Antibody side chains at an acidic surface of PH0637

An asparagine near the start of a helix marks the centre of this site on the UPF0111 protein PH0637 from Pyrococcus horikoshii. Aspartates surround it, and an arginine projects from a nearby helix. The binder is an antibody Fv, and each variant is compared with the parent, the best design up to that point. All structures and effects described here come from models and have not been checked by experiment.

Target sequence: MIKMQVWKKLFAKSPFKPLIRHAEVVVQTVETLEKALDSWARGDYENMKEYAKKVDDLEDIADKIKSELRDSITSKLLMPVQRTDILEYLHMQDKIADAAEDTAKWLLIKRNLDSIPNDIKDIILKMGKESIKAAKLVYEAIKQLDNVLESGFAEKEIKKEYKIIKQIEEVESKIDGLDSKLMEIVFTSELDWKDGLYILNIARTLSNISDKAKDTAERIRVLMNK

Starting Fv: VH: QVQLVQSGAEVKKPGASVKVSCETSGYTFTRYGISWVRQAPGHGLEWMGWISAYNGRTNYAQKLQGRVTMTTDTSTSTAYMELRSLRSDDTAVYYCARTSYEGNKYVRFDYWGQGTLVTVSS VL: DIQMTQSPSSVSASVGDRVTITCRASQGISSYLAWFQHKPGKAPKLLIYKASTLESGVPSRFSGSGSGTDFTLTISSLQPEDFATYYCQQYNTFPYTFGQGTRLEIK

A model of the two together, with the target as the first chain:
Amino acid sequence: MIKMQVWKKLFAKSPFKPLIRHAEVVVQTVETLEKALDSWARGDYENMKEYAKKVDDLEDIADKIKSELRDSITSKLLMPVQRTDILEYLHMQDKIADAAEDTAKWLLIKRNLDSIPNDIKDIILKMGKESIKAAKLVYEAIKQLDNVLESGFAEKEIKKEYKIIKQIEEVESKIDGLDSKLMEIVFTSELDWKDGLYILNIARTLSNISDKAKDTAERIRVLMNK
Amino acid sequence: QVQLVQSGAEVKKPGASVKVSCETSGYTFTRYGISWVRQAPGHGLEWMGWISAYNGRTNYAQKLQGRVTMTTDTSTSTAYMELRSLRSDDTAVYYCARTSYEGNKYVRFDYWGQGTLVTVSS
Amino acid sequence: DIQMTQSPSSVSASVGDRVTITCRASQGISSYLAWFQHKPGKAPKLLIYKASTLESGVPSRFSGSGSGTDFTLTISSLQPEDFATYYCQQYNTFPYTFGQGTRLEIK
């Protein structure tokens, strides 16, 4: 408590506010990807293409925010938190948006989806929904880290943080289960080999979203320890 | 209020063609597909193919590939099925059915036409 | 093409009986299975879709179960209007194939 009040007086604002701003754009990126996935599953190539373009634009915005933050951070601005820890967190959080853009690029490759079974489309859509949940939990986690700092590292606020981190791990585990189910269907069905590669690459990029969300959650633990 | 009304019964000779119409009403035609299903006397239901009213894409049963053409006319909300080079074993009742199209998680044949008897005899 | 195999080919039963019809897919179709009732001179009628979801207006004595490759239609208490031929259909992968049918007759 006293430590926090002295910190606020010495520094104009929380070192986590810029990371929260970046996380908002990352969430928007993944939410837009879900709209692209919905259009993709319906076979609406034109709307899917529009949403995929928006994913690319939002990822560019996230990358620009990252570059601005990296340029503005100096050694004397983040006394209670090391600059390298902030930059490593920012790097991991930005990779969530990168993975979303990778998914969007794969969606654009195939115009006609009649050869893709409905059960495969369902699993891909579920993976997308869980990926949004993971990104939103990352946003909640960085916001809660700000609360931990404001409280002077109160045990109650730390406990809330670990709960959010656990939820991110549970979502990542669920996506791993969906990916395993999808892999089994692809390799045990009469699906054309090119369609199989296409689907498995989409699944891999969706899994990367949750993997990077989990990696970002681990960086929150580092940020919280000091 | 959803309705599918098919053209009348037809009698054809082997080698001829038949074109069955399916006029729809009570829903937005371009948001759904139309499947064609037939039943020969003494036999079960056979899926013939599907057409999207949204973009005109088709998928035909392999048995009928090369002999069947499915089309739509969005100005009249009507689907058509043409079967060429008719044989006696094409004698059947032909049905059109509304189906969900492209990216649908639930494809239901929820509304059916009344059926069109096509008889092929020499 | 996914082959759909129904069992039995026919069933003789009385009003009030419980009847079970099975359907097996040649490969996994998840829950993308529908059941239809077909009476002579009528169009087929959708009873159940997505393996277990009852179509609006269909009596609750009809139920469906299963996923993957093995599926079941159950009529809990037969009524006079239930004597018909029943078909399963997969709609996971084109072509959307039907089973060969099960004829339900009065004993």

Binder residues are marked heavy or light and numbered sequentially along each chain, without an antibody numbering scheme. At the start, light Y91 and N92 hydrogen-bond to the central asparagine, target N118. Light Y32 lies against target N118, D119 and D122, while heavy R57 forms a salt bridge with target D114.

The first variant rewrites the third heavy loop with E102L, G103P, N104G, K105D and Y106W. Of the old residues, heavy K105 rests on target L125, the preceding three only graze the surface, and heavy Y106 has no steady partner. Predicted affinity rises, and the variant becomes the parent. Heavy L102 now lies against target R42, and heavy P103 against target D122 and L125, while heavy D105 makes no lasting contact. Proline followed by glycine may favor a turn that fits the helix, though no single swap can be credited.

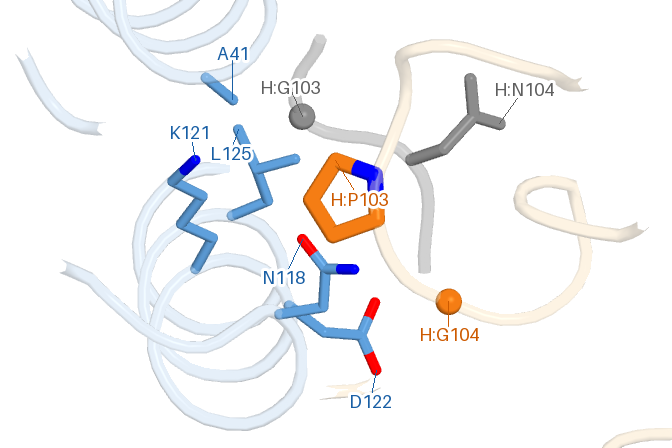
Heavy G103P and N104G near target N118, D122 and L125, with the old binder laid onto the new pose, old side chains gray, new ones orange and target residues blue. Only one of the repeated predictions is pictured each time, with dashes for its possible hydrogen bonds; the text follows the consensus of the predictions, so the two can differ.

Next, heavy W106Y alters a residue with no steady contact, and light F94W enlarges a ring resting on target D114. Predicted affinity falls sharply. Light W94 gains a hydrogen bond to the backbone of target D114, but bonds from heavy N59 to target D114, heavy Y54 to target N47 and light S30 to target D119 disappear. The bulkier indole may unsettle its surroundings.

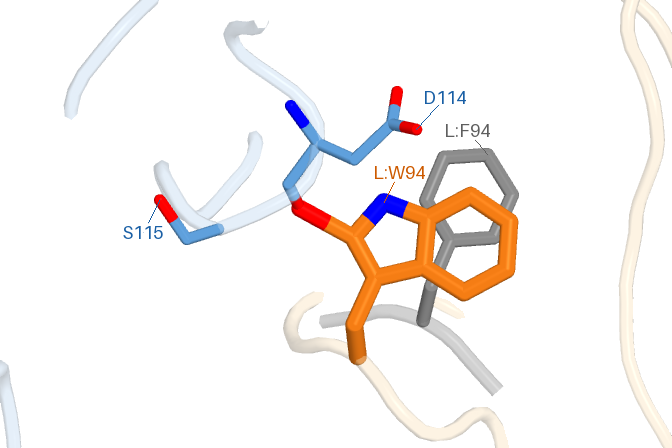
Light F94W beside target D114 and S115.

Heavy R31D and V107E replace an arginine with no regular partner and a valine that brushes target N118. The pair is expected to reduce affinity. Neither acid gains a contact, although heavy W106 now meets target K121. Added negative charge, particularly at heavy 107, may suit this aspartate-rich surface poorly.

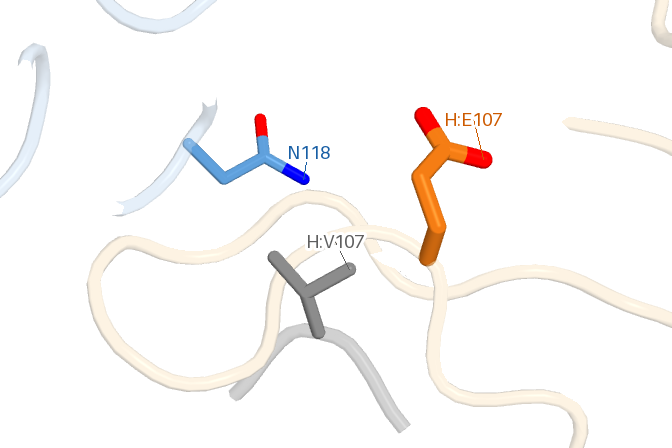
Heavy V107E beside target N118.

Heavy Y101W changes a ring lying against target R42, and comes with heavy W106Y, where the parent has no steady contact. Predicted affinity is essentially unchanged, and the parent stays. Heavy W101 still meets target R42, so either ring seems to serve. Since heavy W106Y is tolerated here, light F94W becomes the likelier cause of the earlier sharp fall.

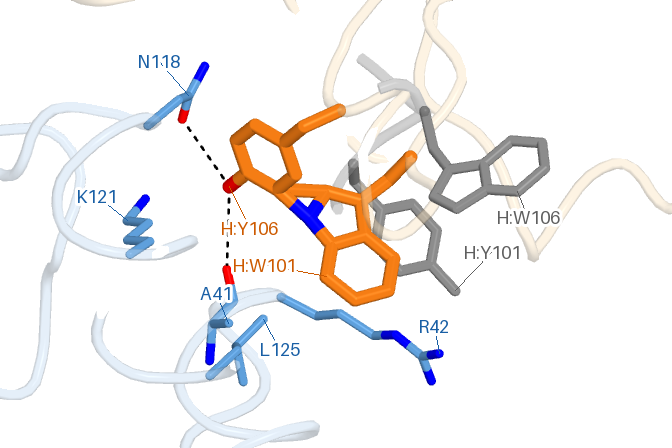
Heavy Y101W and W106Y with target A41, R42, N118, K121 and L125.

Light S30Y, made alone, replaces a serine that sits against target D119 and hydrogen-bonds to it. Predicted affinity falls. The tyrosine touches target D119 and reaches I185, but the hydrogen bond is gone. A short donor probably suits this carboxylate better than a ring that holds its hydroxyl much farther out.

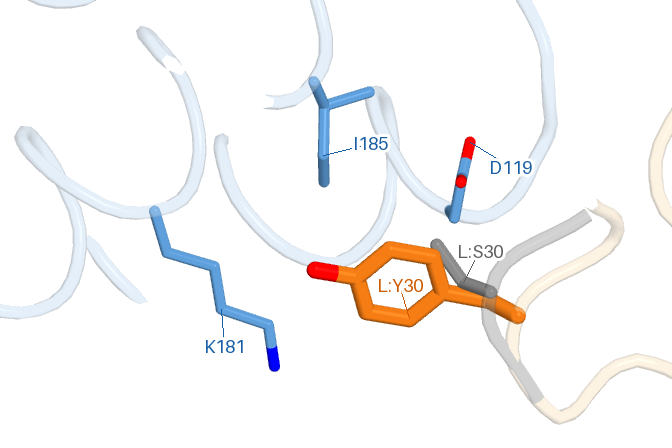
Light S30Y with target D119, K181 and I185.

A broader variant combines heavy R31D with light G28S, S30N, T93Y and F94Y. Heavy R31 and light G28 lack steady contacts, light S30 bonds to target D119, light T93 grazes target P117, and light F94 rests on target D114. Predicted affinity rises slightly, and all five swaps are carried forward. Light N30 and Y94 preserve the old contacts, light Y93 settles against target P117, and heavy W106 meets target K121 and D122. Aromatic rings pair well with proline, which may account for part of the gain.

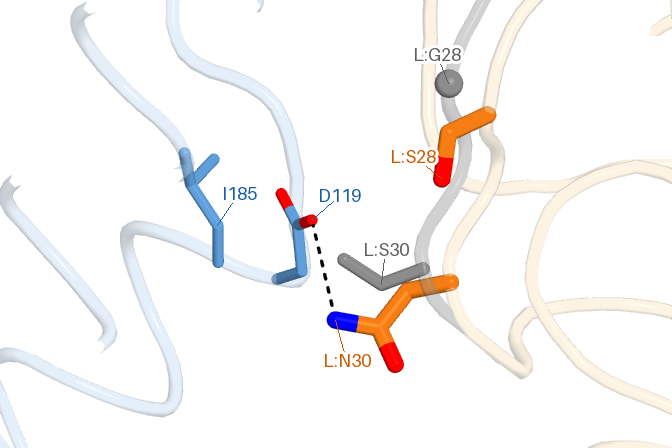
Light S30N and G28S near target D119 and I185.

Heavy L102D puts an acid in place of a leucine that by now only skims target R42. Predicted affinity holds level, and the swap is not kept. The aspartate forms a salt bridge with target R42, but heavy Y101 loses its contact with that arginine. This exchange, and the cost of stripping water from charged groups, may cancel the benefit.

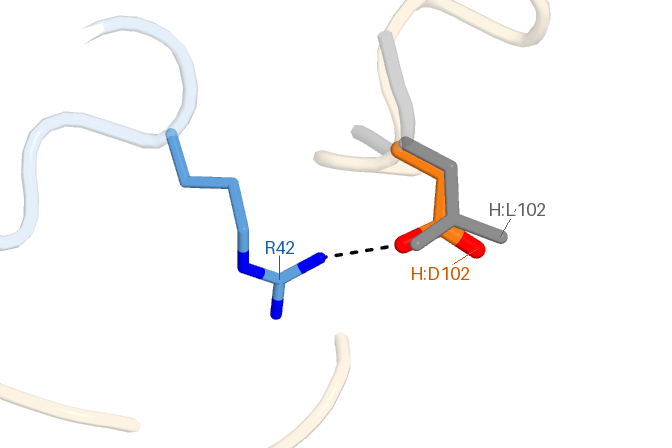
Heavy L102D beside target R42.

Heavy S52R lengthens a residue with no steady partner, while light N30S restores serine at the position bonded to target D119. Together they are expected to enhance affinity slightly, giving a new parent. Light S30 keeps the bond, heavy R52 only brushes target R42, and light Y96 loses a hydrogen bond to target N118. These contacts do not explain the gain.

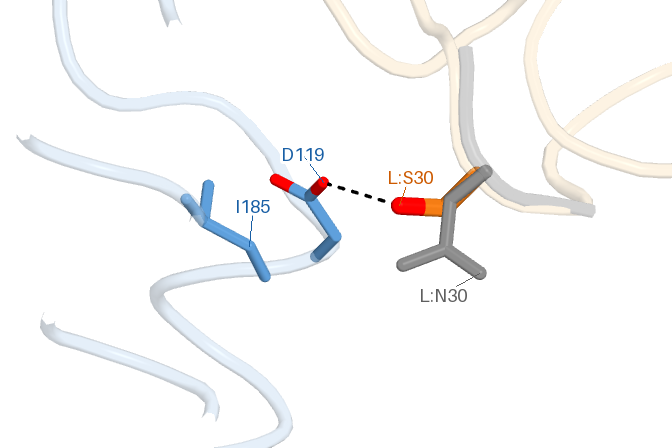
Light N30S with target D119 and I185.

The following variant carries heavy L102K with light S28Y and S31D. The leucine grazes target R42, and neither serine has a lasting contact. Predicted affinity rises, and all three swaps pass into the parent. Heavy K102 remains at the fringe of target R42, light Y28 just reaches target D119 and I185, and light D31 has no steady partner. Such faint contacts leave the cause unclear.

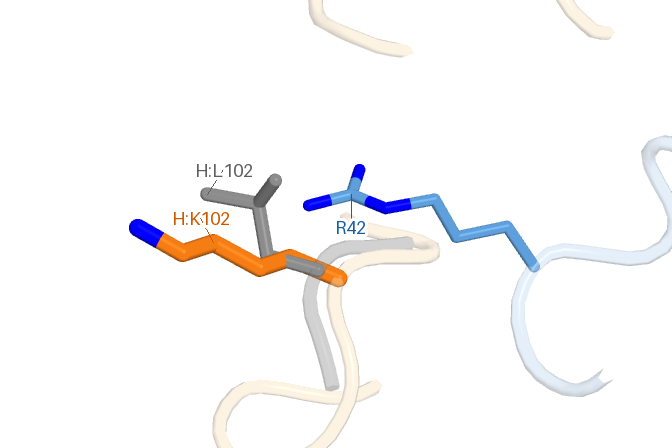
Heavy L102K beside target R42.

Light Q27K and Y94H change residues that lie against target E190 and D114, respectively. The swaps are expected to reduce affinity. Both contacts fade, and despite new hydrogen bonds elsewhere, heavy R57 loses its salt bridge with target D114 and light S30 its bond to target D119. A lysine near a glutamate thus need not pair with it. Histidine, like tryptophan, may fit light 94 less well than a six-membered ring, though neither is tested alone.

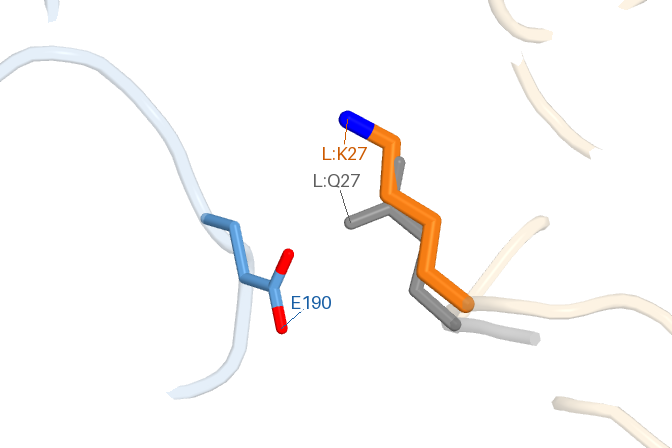
Light Q27K beside target E190.

Heavy R52S and G56K, with light Y28R, redistribute positive charge. In the parent, heavy R52 skims target R42 and D114, heavy G56 has no steady contact, and light Y28 grazes target D119 and I185. Predicted affinity is about the same, so the parent stands. None of the new side chains engages the target, suggesting that positive charge without a partner adds little.

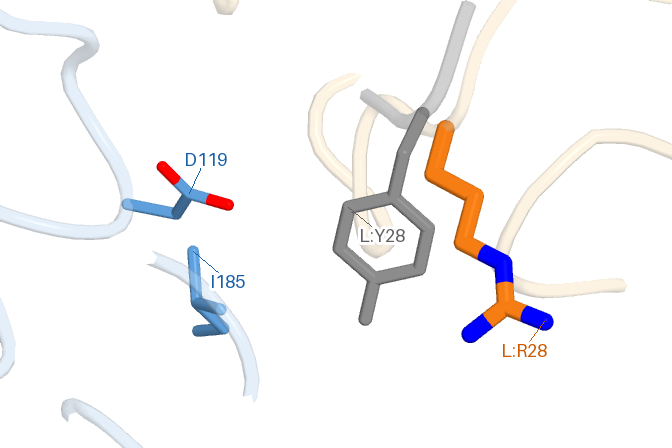
Light Y28R near target D119 and I185.

Heavy R52D reverses the charge of the residue skimming target R42 and D114, and light Y93M replaces the ring on target P117. No appreciable change in affinity is predicted, and neither swap is kept. Light M93 still covers the proline, so a flexible nonpolar chain seems adequate there. Heavy D52 forms a salt bridge with target R42, and heavy Y54 and R57 also gain contacts with it, but heavy Y101 and P103 lose theirs. Pairing with this arginine again appears to trade one interaction for another.

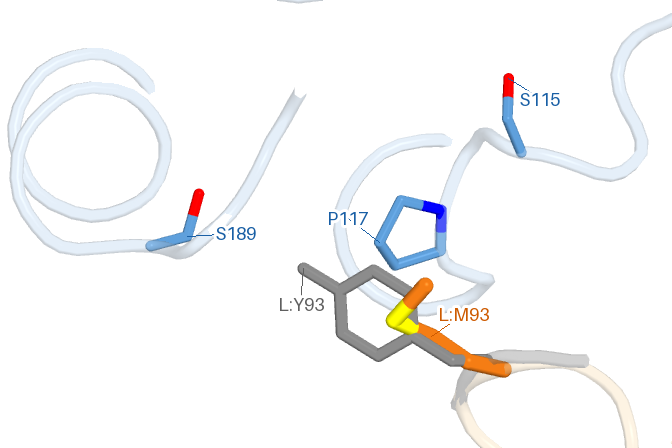
Light Y93M with target S115, P117 and S189.

Heavy R52S and K102L, with light Y28S, restore earlier residues. The outgoing heavy side chains only brush target R42, and D114 in the arginine's case, while the tyrosine grazes target D119 and I185. Predicted affinity falls. Neither serine holds a contact, heavy L102 stays marginal, and heavy P103 slips off target R42. These peripheral residues may act indirectly, by positioning the loops.

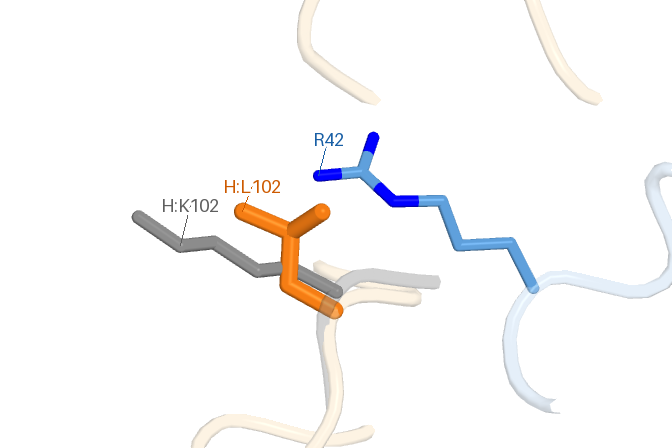
Heavy K102L beside target R42.

Heavy R52S alone removes the arginine that skims target R42 and D114. Predicted affinity is essentially unchanged, and the parent is retained. The serine has no steady partner, and heavy Y54 leaves target D44 at no evident cost. The arginine appears dispensable, which points to heavy K102L, light Y28S or both as the source of the preceding fall.

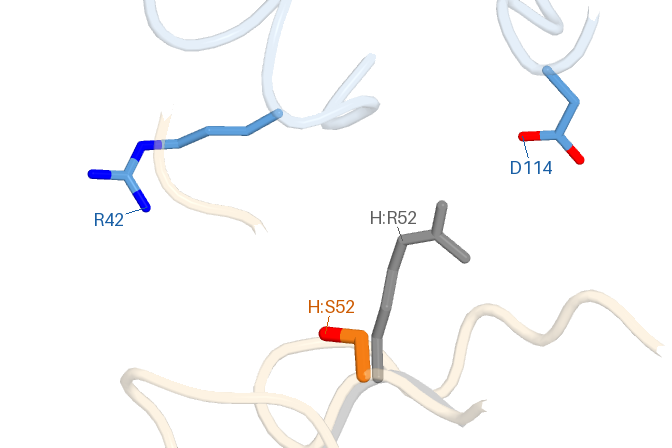
Heavy R52S with target R42 and D114.

The best design overall is therefore the parent formed when heavy L102K and light S28Y and S31D are added. Its interface is modelled with confidence, and its predicted affinity is far above that of the start. In all, it carries heavy R31D, S52R, E102K, G103P, N104G, K105D and Y106W, and light G28Y, S31D, T93Y and F94Y.

Final Fv: VH: QVQLVQSGAEVKKPGASVKVSCETSGYTFTDYGISWVRQAPGHGLEWMGWIRAYNGRTNYAQKLQGRVTMTTDTSTSTAYMELRSLRSDDTAVYYCARTSYKPGDWVRFDYWGQGTLVTVSS VL: DIQMTQSPSSVSASVGDRVTITCRASQYISDYLAWFQHKPGKAPKLLIYKASTLESGVPSRFSGSGSGTDFTLTISSLQPEDFATYYCQQYNYYPYTFGQGTRLEIK

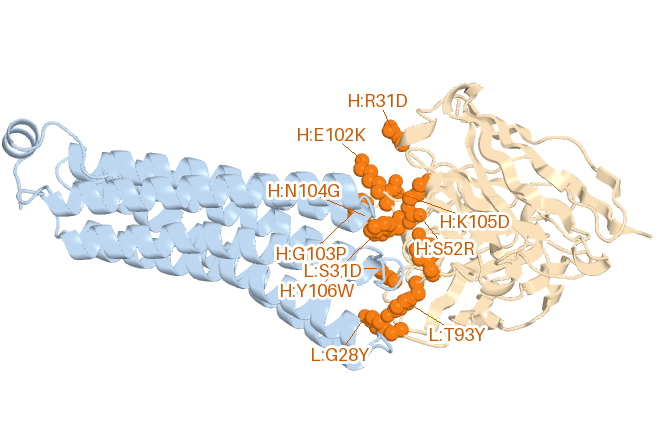
The whole final complex, with the target pale blue, the binder pale orange and side chains that differ from the start as orange spheres.

The predictions favor a binder that meets target N118, D119 and D122 with well-placed neutral hydrogen-bonding groups. Light Y32 and N92, the backbones of light Y91 and heavy G104, and a short donor such as serine or asparagine at light 30 supply them. Heavy W106 joins this network in the final model, although tyrosine is tolerated there earlier. Target D114 is best served by heavy R57 and N59, with phenylalanine or tyrosine at light 94. Around this polar core, the models favor tyrosine or methionine at light 93 over target P117, proline at heavy 103 against target L125 and R42, and an aromatic ring at heavy 101 on target R42.

The clearest thing to avoid is a bulky ring at light 30. Combined swaps also argue against tryptophan or histidine at light 94, lysine in place of light Q27 beside target E190, and an acid at heavy 107. Variants with new salt bridges to target R42 bring no predicted gain in affinity, so the models favor preserving fit and hydrogen bonds over simply matching charges.